Q: A methionine in a loop of the target, a NosL family protein from a Syntrophobacteraceae bacterium, is touched by much of the starting nanobody's CDR2.

Target sequence: MRPAETRERKEGMTRALLCTGLTIWLLLQSLTSSAQMQDDIKRQPTCLYCGMDRKNFAHSRMLVHHKDGKLVGVCSIFCAAKEYIRNLDDVPSSIRVADYNSKKLINAITSYWVMGGSKSGVMTNRAKWAFEKKKDAIDFIHAYGGEIMDFNSVMKASYEDVYDDMRVLKQLRLEHSRVLHDDSSRDSRKIARTKRLHFP

Starting nanobody: QVQLVEYGGGSVQAGGYLRLSCVASGSTIILYNMGWYRQAPGKERELVASITATRRTFYADSVKGRFTISRDNAKNTVYLQMNSLKPEDTAVYYCAAFSYSGGATSYWGQGTQVTVSS

Predicted complex (target, then binder):
């Protein structure tokens, strides 16, 4: 056998081993990525504030990191805003959001946000979606409408949505109190009127 | 401390309808976000429908257009109207309450069985 043939077989085996090793490494990386994508949902399957399933809303879900290591899973930026309001003394160290398309958790502060459009919002009529890449946000707007905004602007809009909800809730509480009072008064008058009607 | 009891489960043929009720006691539900969840044998519990304290509603894709969630705060009750029922809707249905202002505590009923036969 010529030395060139022996060398060529050794190089073929070396290339095959390298390709096999790279393939195994890529497969391990894929498995690791898939497990990490599901980890926050498995640990916190429901939104802390509204109980919505974070698997069904994987495309809008968020994860709020507090300085003490506590993690809070929510369904959307609406409920993230409620977490901020509830925890004014504990400023989050970071906040992550799902990329709308890939559902991978990305940095919410540096993301491209789209507000509005024809896709139904989560907890709010003004939908807010995050994208890692600006092109993906522009493609979304082409298909469904909406407007690109930065994190501070969508967070301000989220606080406004929470404020509007609290105003409606205050009205519902006041109406409930009047109904309970009126029903008590009406029941008393009904009892008195019924006794009068049933006089022997 | 909210206690929840589900009513209205039962057996029905495909295409039929049922109306579930969730009656709350111990506290008013006015400051609670409410939801209906279901769990079929061998499957994980899943959200069916939710209604916020301000009456915003959300539905799982599998029930959208067929189910309607509503609340009556005066009766301290949440409803799930289920129309066009399918065998895939067979499950135990649970009512749940979550404080509007948040917190770790959620309240769950014991569930009511819904069975849809072909």
């Amino acid at each position: 056998m010529r030395p060139a043939e022996t060398r060529e077989r050794k190089e073929g085996m070396t290339r095959a081993l390298l390709c096999t090793g790279l393939t195994i490494w890529l497969l391990l990386q894929s498995l690791t990525s898939s497990a990490q994508m599901q980890d926050d949902i498995k640990r916190q399957p429901t939104c802390l504030y509204c109980g919505m399933d974070r698997k069904n809303f994987a495309h809008s879900r968020m994860l709020v990191h507090h300085k003490d290591g506590k993690l809070v899973g929510v369904c959307s930026i609406f409920c993230a805003a409620k977490e901020y309001i509830r925890n004014l003394d504990d400023v989050p160290s970071s906040i992550r959001v799902a990329d709308y398309n890939s559902k991978k958790l990305i940095n919410a502060i540096t993301s491209y946000w789209v507000m509005g459009g024809s896709k139904s919002g989560v907890m709010t009529n003004r939908a807010k979606w995050a994208f890692e890449k600006k092109k993906d946000a522009i493609d979304f707007i082409h298909a469904y409408g909406g407007e690109i905004m930065d994190f501070n602007s969508v967070m301000k809009a989220s606080y406004e949505d929470v404020y509007d909800d609290m105003r409606v809730l205050k009205q519902l509480r006041l109406e409930h109190s009047r109904v309970l009072h009126d029903d008590s008064s009406r029941d008393s008058r009904k009892i008195a009127r019924t006794k009068r009607l049933h006089f022997p | 401390q909210v206690q929840l009891v589900e009513y209205g489960g039962g057996s029905v043929q495909a295409g039929g309808y049922l109306r579930l009720s969730c009656v709350a006691s111990g506290s008013t539900i006015i400051l609670y976000n409410m939801g209906w969840y279901r769990q079929a044998p061998g499957k994980e519990r899943e959200l069916v429908a939710s209604i916020t304290a301000t009456r915003r509603t959300f539905y799982a894709d599998s029930v959208k257009g067929r189910f309607t969630i509503s609340r009556d705060n005066a009766k301290n009750t949440v409803y799930l109207q289920m129309n066009s029922l399918k065998p895939e809707d067979t499950a135990v249905y649970y009512c749940a309450a979550f404080s509007y202002s948040g917190g770790a505590t959620s309240y769950w009923g014991q569930g009511t069985q819904v069975t849809v036969s072909s």

How does the rest of the binder sit?

A: Every structure and outcome here is computed, and none comes from an experiment. Numbering runs sequentially along each chain, with no antibody scheme. CDR2 covers that methionine, target M123, and reaches target F57 and D165. CDR1 leans on the target helix carrying L169, L172 and H176, while CDR3 meets target C50, G51, K82 and L169.

Q: What does S101→P do in CDR3?

A: It is predicted to be tolerated, with no real gain, so the starting design remains the current lead. The serine only grazes target Y49 and the proline makes no lasting contact, which suggests there is little to lose.

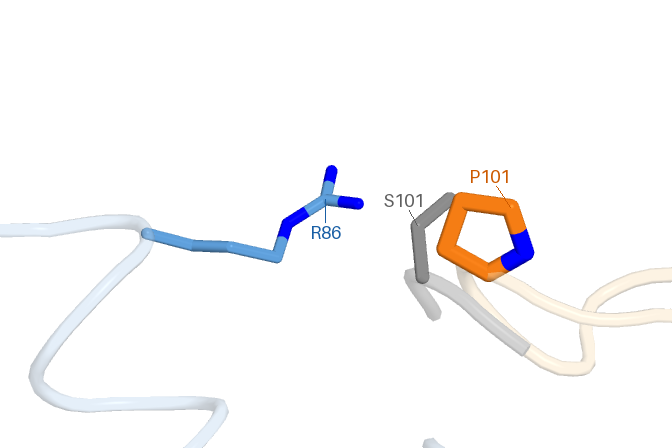
S101→P near target R86, with the old side chain in gray, the new one in orange and target residues in blue. Here and below, any dashes link polar atoms that lie close in one sampled model; the text counts only contacts that most of the models share.

Q: And R56→H in CDR2?

A: This mutation is predicted to strengthen binding, and the design becomes the current lead. The arginine forms a salt bridge with target D165, hydrogen-bonds to the M123 backbone and touches T124. Histidine lies against target M123, T124 and N125 and hydrogen-bonds to N125 and D165. Nearby, binder F58 gains target H59 and S120, and binder L47 gains a backbone hydrogen bond to target N56. A compact polar ring seems to suit this loop better than a long charged chain.

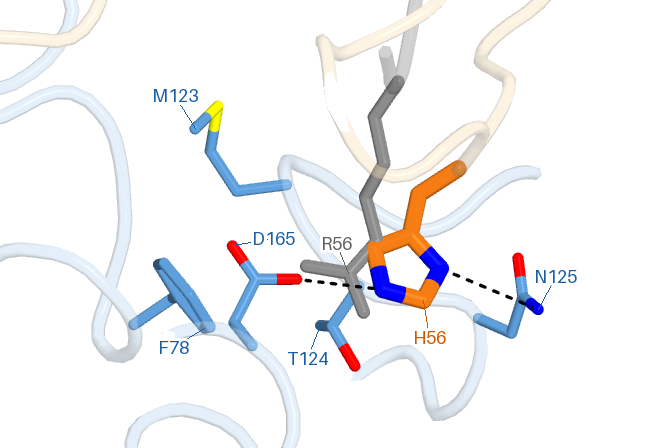
R56→H with target F78, M123, T124, N125 and D165.

Q: How does L31→P fare in CDR1?

A: The modelled interface deteriorates, and the lead is unchanged. Leucine rests on target L172 and R173, whereas proline only brushes L169 and R173. The binder shifts, gaining some CDR3 contact but pulling its I30 away from target L172. Proline probably lacks the reach for this helix and may also constrain the loop.

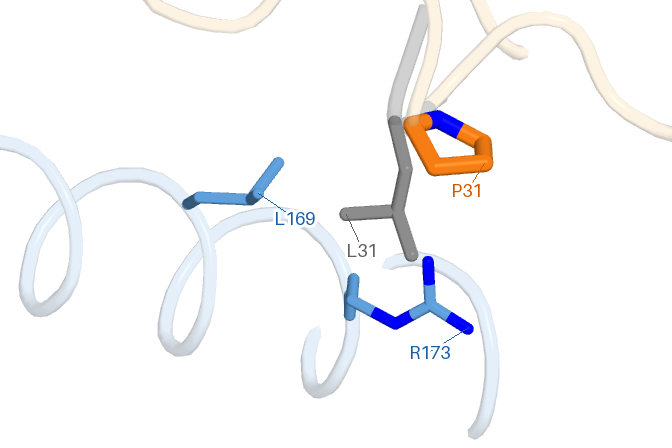
L31→P with target L169 and R173, the old binder overlaid on the new pose.

Q: What about L31→M + T52→M + H56→T?

A: Predicted binding is about the same, so the lead stays. Binder M31 meets target L169 and R173, and the methionine at binder position 52 adds target C50 to the threonine's contact with M123. Binder T56 keeps none of the histidine's contacts. The binder also repositions, with its N33 reaching target Y49 and C50. Gains may offset losses, but the mutations cannot be judged separately.

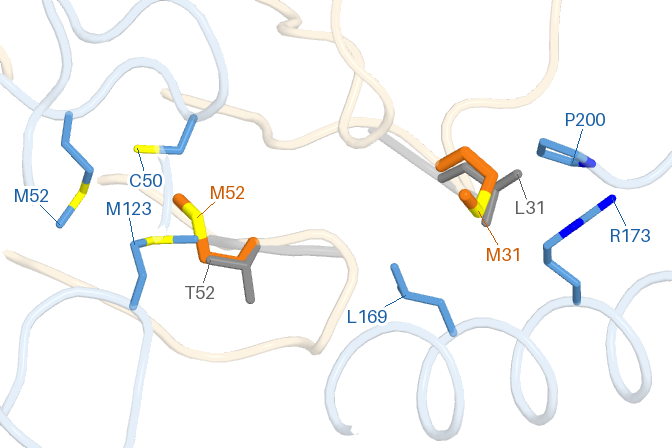
L31→M + T52→M with target C50, M52, M123, L169, R173 and P200, the old binder overlaid on the new pose.

Q: What follows from H56→Q?

A: It is predicted to destabilize the complex severely and is not kept. Glutamine only skims target M123, T124 and D165, without the histidine's hydrogen bonds. Binder F58 trades target H59 and S120 for M52 and M123, and binder Y59 loses its backbone hydrogen bond to target S120. Being polar is apparently not enough here, and the ring's shape may matter.

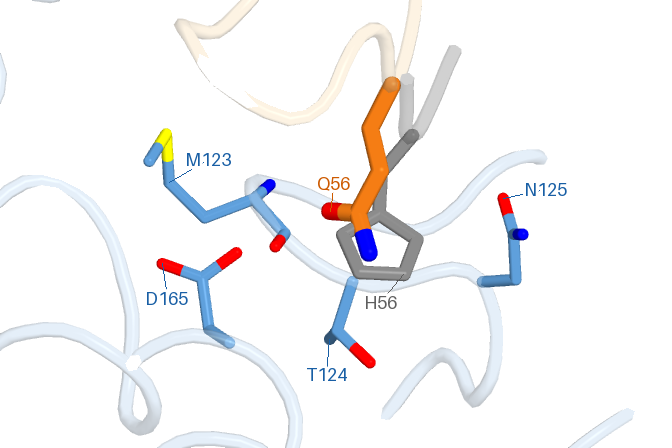
H56→Q with target M123, T124, N125 and D165.

Q: How about F58→S, also in CDR2?

A: Binding is predicted to weaken sharply, so phenylalanine stays. Its ring spans target F57, H59, S120 and V122. Serine retains only F57 and adds a hydrogen bond to target N56, while binder L47 and Y59 lose their backbone hydrogen bonds. A small hydroxyl side chain probably cannot replace a broad surface bridging two target loops.

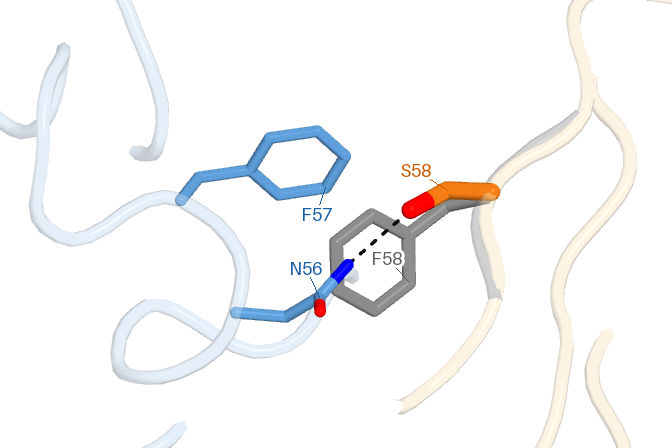
F58→S with target N56 and F57, the old binder overlaid on the new pose.

Q: What is the effect of S50→I in CDR2?

A: The mutation is predicted to be damaging and is dropped. Serine lightly touches target M52 and F57, and isoleucine presses more firmly on M52. However, binder L47 loses its hydrogen bond to target N56, and binder F58 and Y59 both let go of target S120. The branched side chain may wedge the surfaces apart.

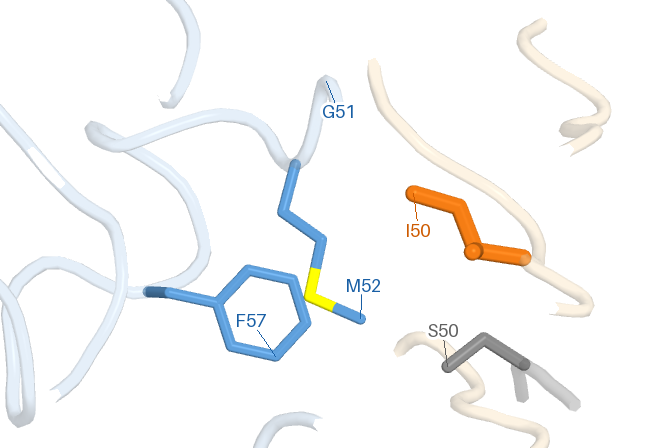
S50→I with target G51, M52 and F57.

Q: And Y100→N in CDR3?

A: The modelled interface improves, making this the current lead. Tyrosine lies against target M123 and L169 and hydrogen-bonds to D165, while asparagine only grazes target Y49, K82 and L169. Those local losses do not explain the gain. Binder Y37 now hydrogen-bonds to target D53 and binder S50 settles against target M52, so removing the bulky ring may let other parts seat better.

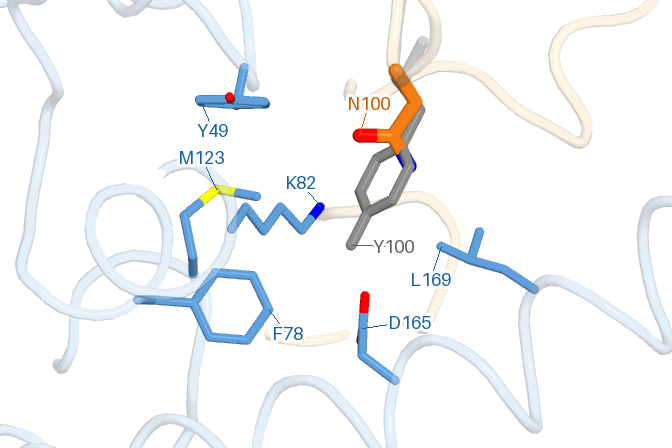
Y100→N with target Y49, F78, K82, M123, D165 and L169.

Q: What does F98→K do in the same loop?

A: It is predicted to weaken binding and is not carried forward. Lysine keeps the phenylalanine's contacts with target G51 and M52 and adds a hydrogen bond to the G51 backbone. Yet binder Y37, L47 and S50 lose their links to target D53, N56 and M52, respectively. A charge may be costly on this largely nonpolar patch.

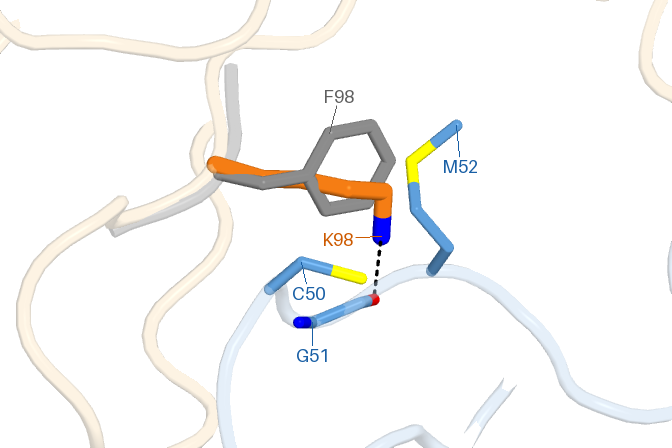
F98→K with target C50, G51 and M52.

Q: What comes of F58→Y + F98→K + G102→P?

A: The combination is predicted to be tolerated, with no net change, and the lead stands. Binder Y58 keeps target F57 and S120 but not H59 or V122, and binder K98 again bonds to the target G51 backbone. Where glycine has no steady contact, binder P102 meets target L48, Y49 and R86, and binder S101 pairs its backbone with that of Y49. Since lysine alone is unfavorable, the other mutations together seem to compensate.

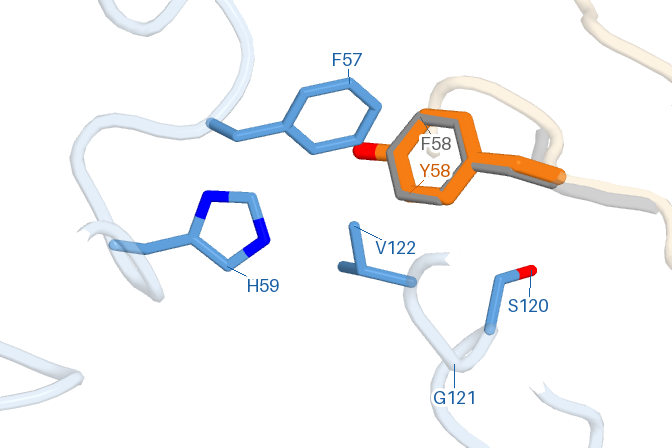
F58→Y with target F57, H59, S120, G121 and V122.

Q: And T28→S + F58→Y + G102→P?

A: This set is predicted to stabilize the complex, and all three mutations enter the current lead. In CDR1, binder S28 touches target H176 more lightly than threonine does. Binder Y58 preserves the phenylalanine's contacts, and binder P102 gains target Y49 and R86. On either side of it, binder S101 and G103 form backbone hydrogen bonds with the target's Y49 and L48 backbones, although binder Y37 releases target D53. Proline may hold CDR3 in a shape suited to this pairing, but no design isolates its contribution.

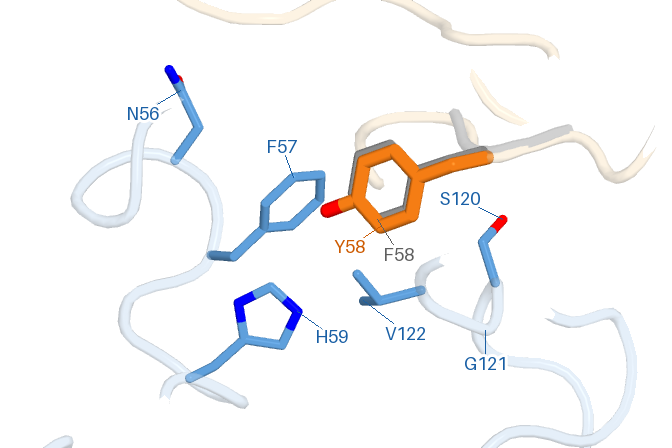
F58→Y with target N56, F57, H59, S120, G121 and V122.

Q: How does S101→G fare?

A: Predicted binding hardly changes, and serine stays. Both residues make the same backbone hydrogen bond with target Y49, so the side chain appears to matter little.

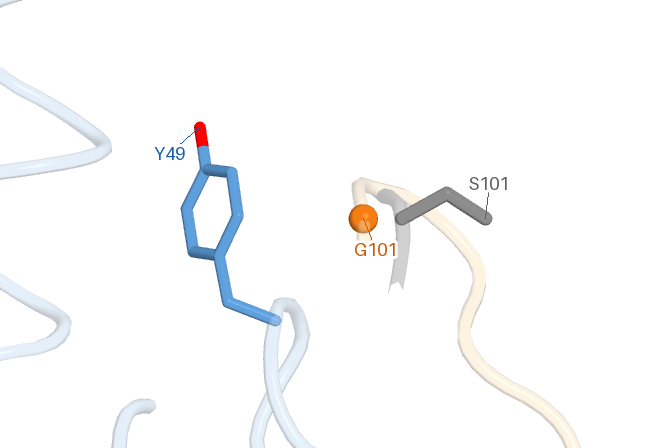
S101→G with target Y49.

Q: What about H56→E?

A: It is predicted to be highly damaging, so histidine remains. Glutamate still hydrogen-bonds to target N125 but loses the close fit against M123, T124 and N125, and binder L47 and Y58 shed contacts too. Repulsion from target D165 may contribute, though neutral glutamine also fares badly, which points to the missing ring as well.

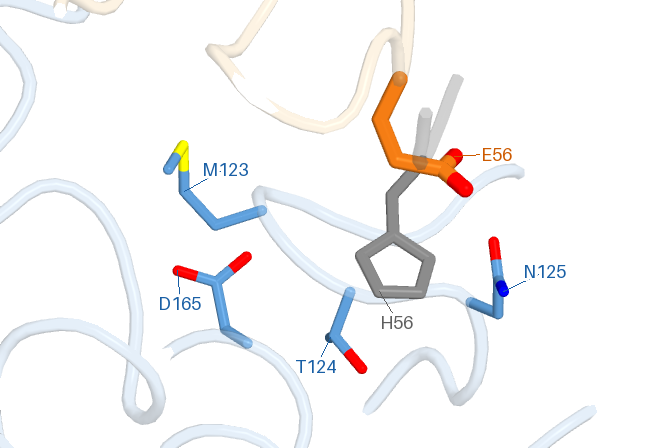
H56→E with target M123, T124, N125 and D165.

Q: What happens with Y58→R?

A: The modelled interface deteriorates greatly, and tyrosine is retained. Arginine touches target F57 and hydrogen-bonds to the S120 backbone but gives up H59 and V122. Binder Y59, D61 and K64 also lose their polar links to target S120, K119 and S118, and new bonds from binder Y37 and A104 do not make up for it. As with serine, the likely problem is the absence of a flat ring to seat this region.

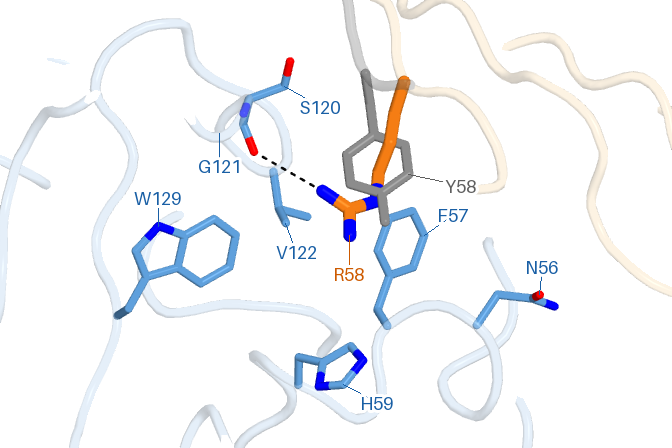
Y58→R with target N56, F57, H59, S120, G121, V122 and W129.

Q: And I30→M in CDR1?

A: The swap is predicted to be tolerated without benefit, leaving the lead as it is. Methionine keeps the isoleucine's contacts with target L172 and H176 and adds E175. Either hydrophobic side chain seems adequate on this stretch of helix.

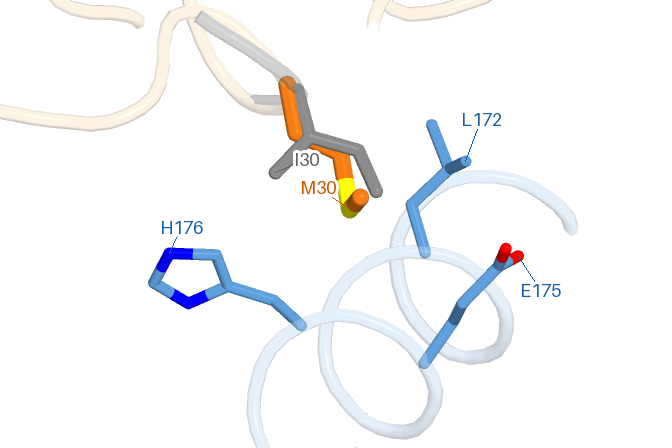
I30→M with target L172, E175 and H176.

Q: What is the result of N33→A + F98→W + P102→L?

A: Together they are predicted to destabilize the complex markedly, and none is kept. In CDR1, alanine loses the asparagine's faint contacts with target C50 and M123. Tryptophan stays on target G51 and M52 and bonds to the G51 backbone, while leucine adds target L48 to the proline's Y49 and R86. Elsewhere, binder S50 leaves target M52 and binder Y58 leaves target V122. Crowding or a looser CDR3 could be responsible, but the contacts do not single out a cause.

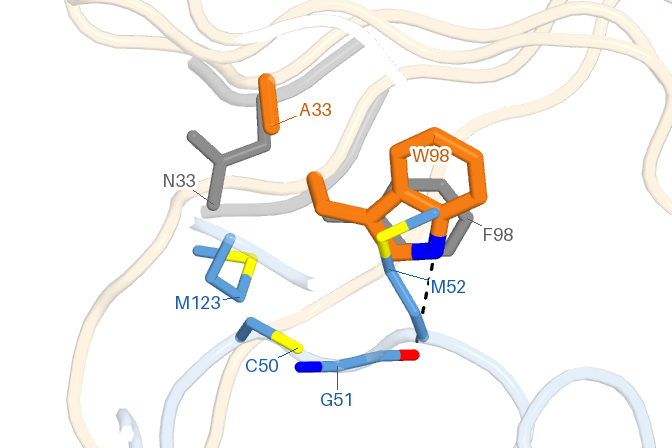
F98→W + N33→A with target C50, G51, M52 and M123.

Q: Which design is best overall?

A: The one carrying T28→S + R56→H + F58→Y + Y100→N + G102→P. It is predicted to bind far more strongly than the starting design, and its interface is modelled with confidence.

Final nanobody: QVQLVEYGGGSVQAGGYLRLSCVASGSSIILYNMGWYRQAPGKERELVASITATRHTYYADSVKGRFTISRDNAKNTVYLQMNSLKPEDTAVYYCAAFSNSPGATSYWGQGTQVTVSS

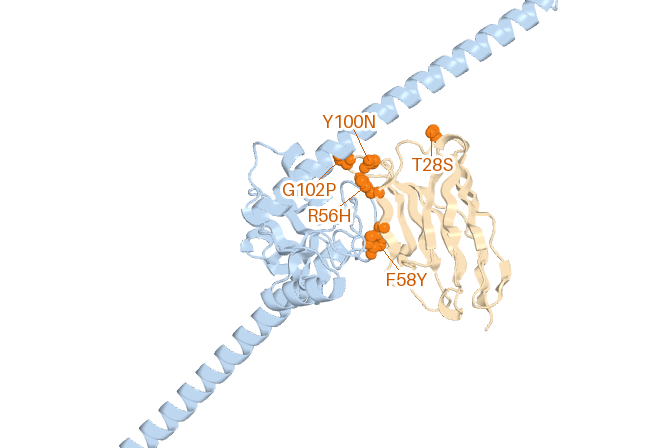
The whole final complex, with the target in pale blue, the binder in pale orange and side chains that differ from the start as orange spheres.

Q: What does this target want from a binder?

A: The predictions favor rings in CDR2: histidine at binder position 56, against target M123 to N125, and phenylalanine or tyrosine at 58, across target F57, H59, S120 and V122. In CDR1 they favor hydrophobic side chains at 30 and 31 for the helix around target L172. In CDR3 they favor phenylalanine at 98 over target G51 and M52, and asparagine over tyrosine at 100. Proline at 102, seen only in combinations, accompanies backbone pairing with target L48 and Y49, while 101 is permissive. The best design also keeps binder T54 bonded to target D165, L47 against target M52, N56 and F57, and E44 and D61 paired with target K55 and K119.

The predictions argue against glutamine or glutamate at binder position 56, serine or arginine at 58, proline at 31, isoleucine in place of the small S50, and lysine at 98. A new local contact tends not to help when neighboring residues lose their hold on the target loops.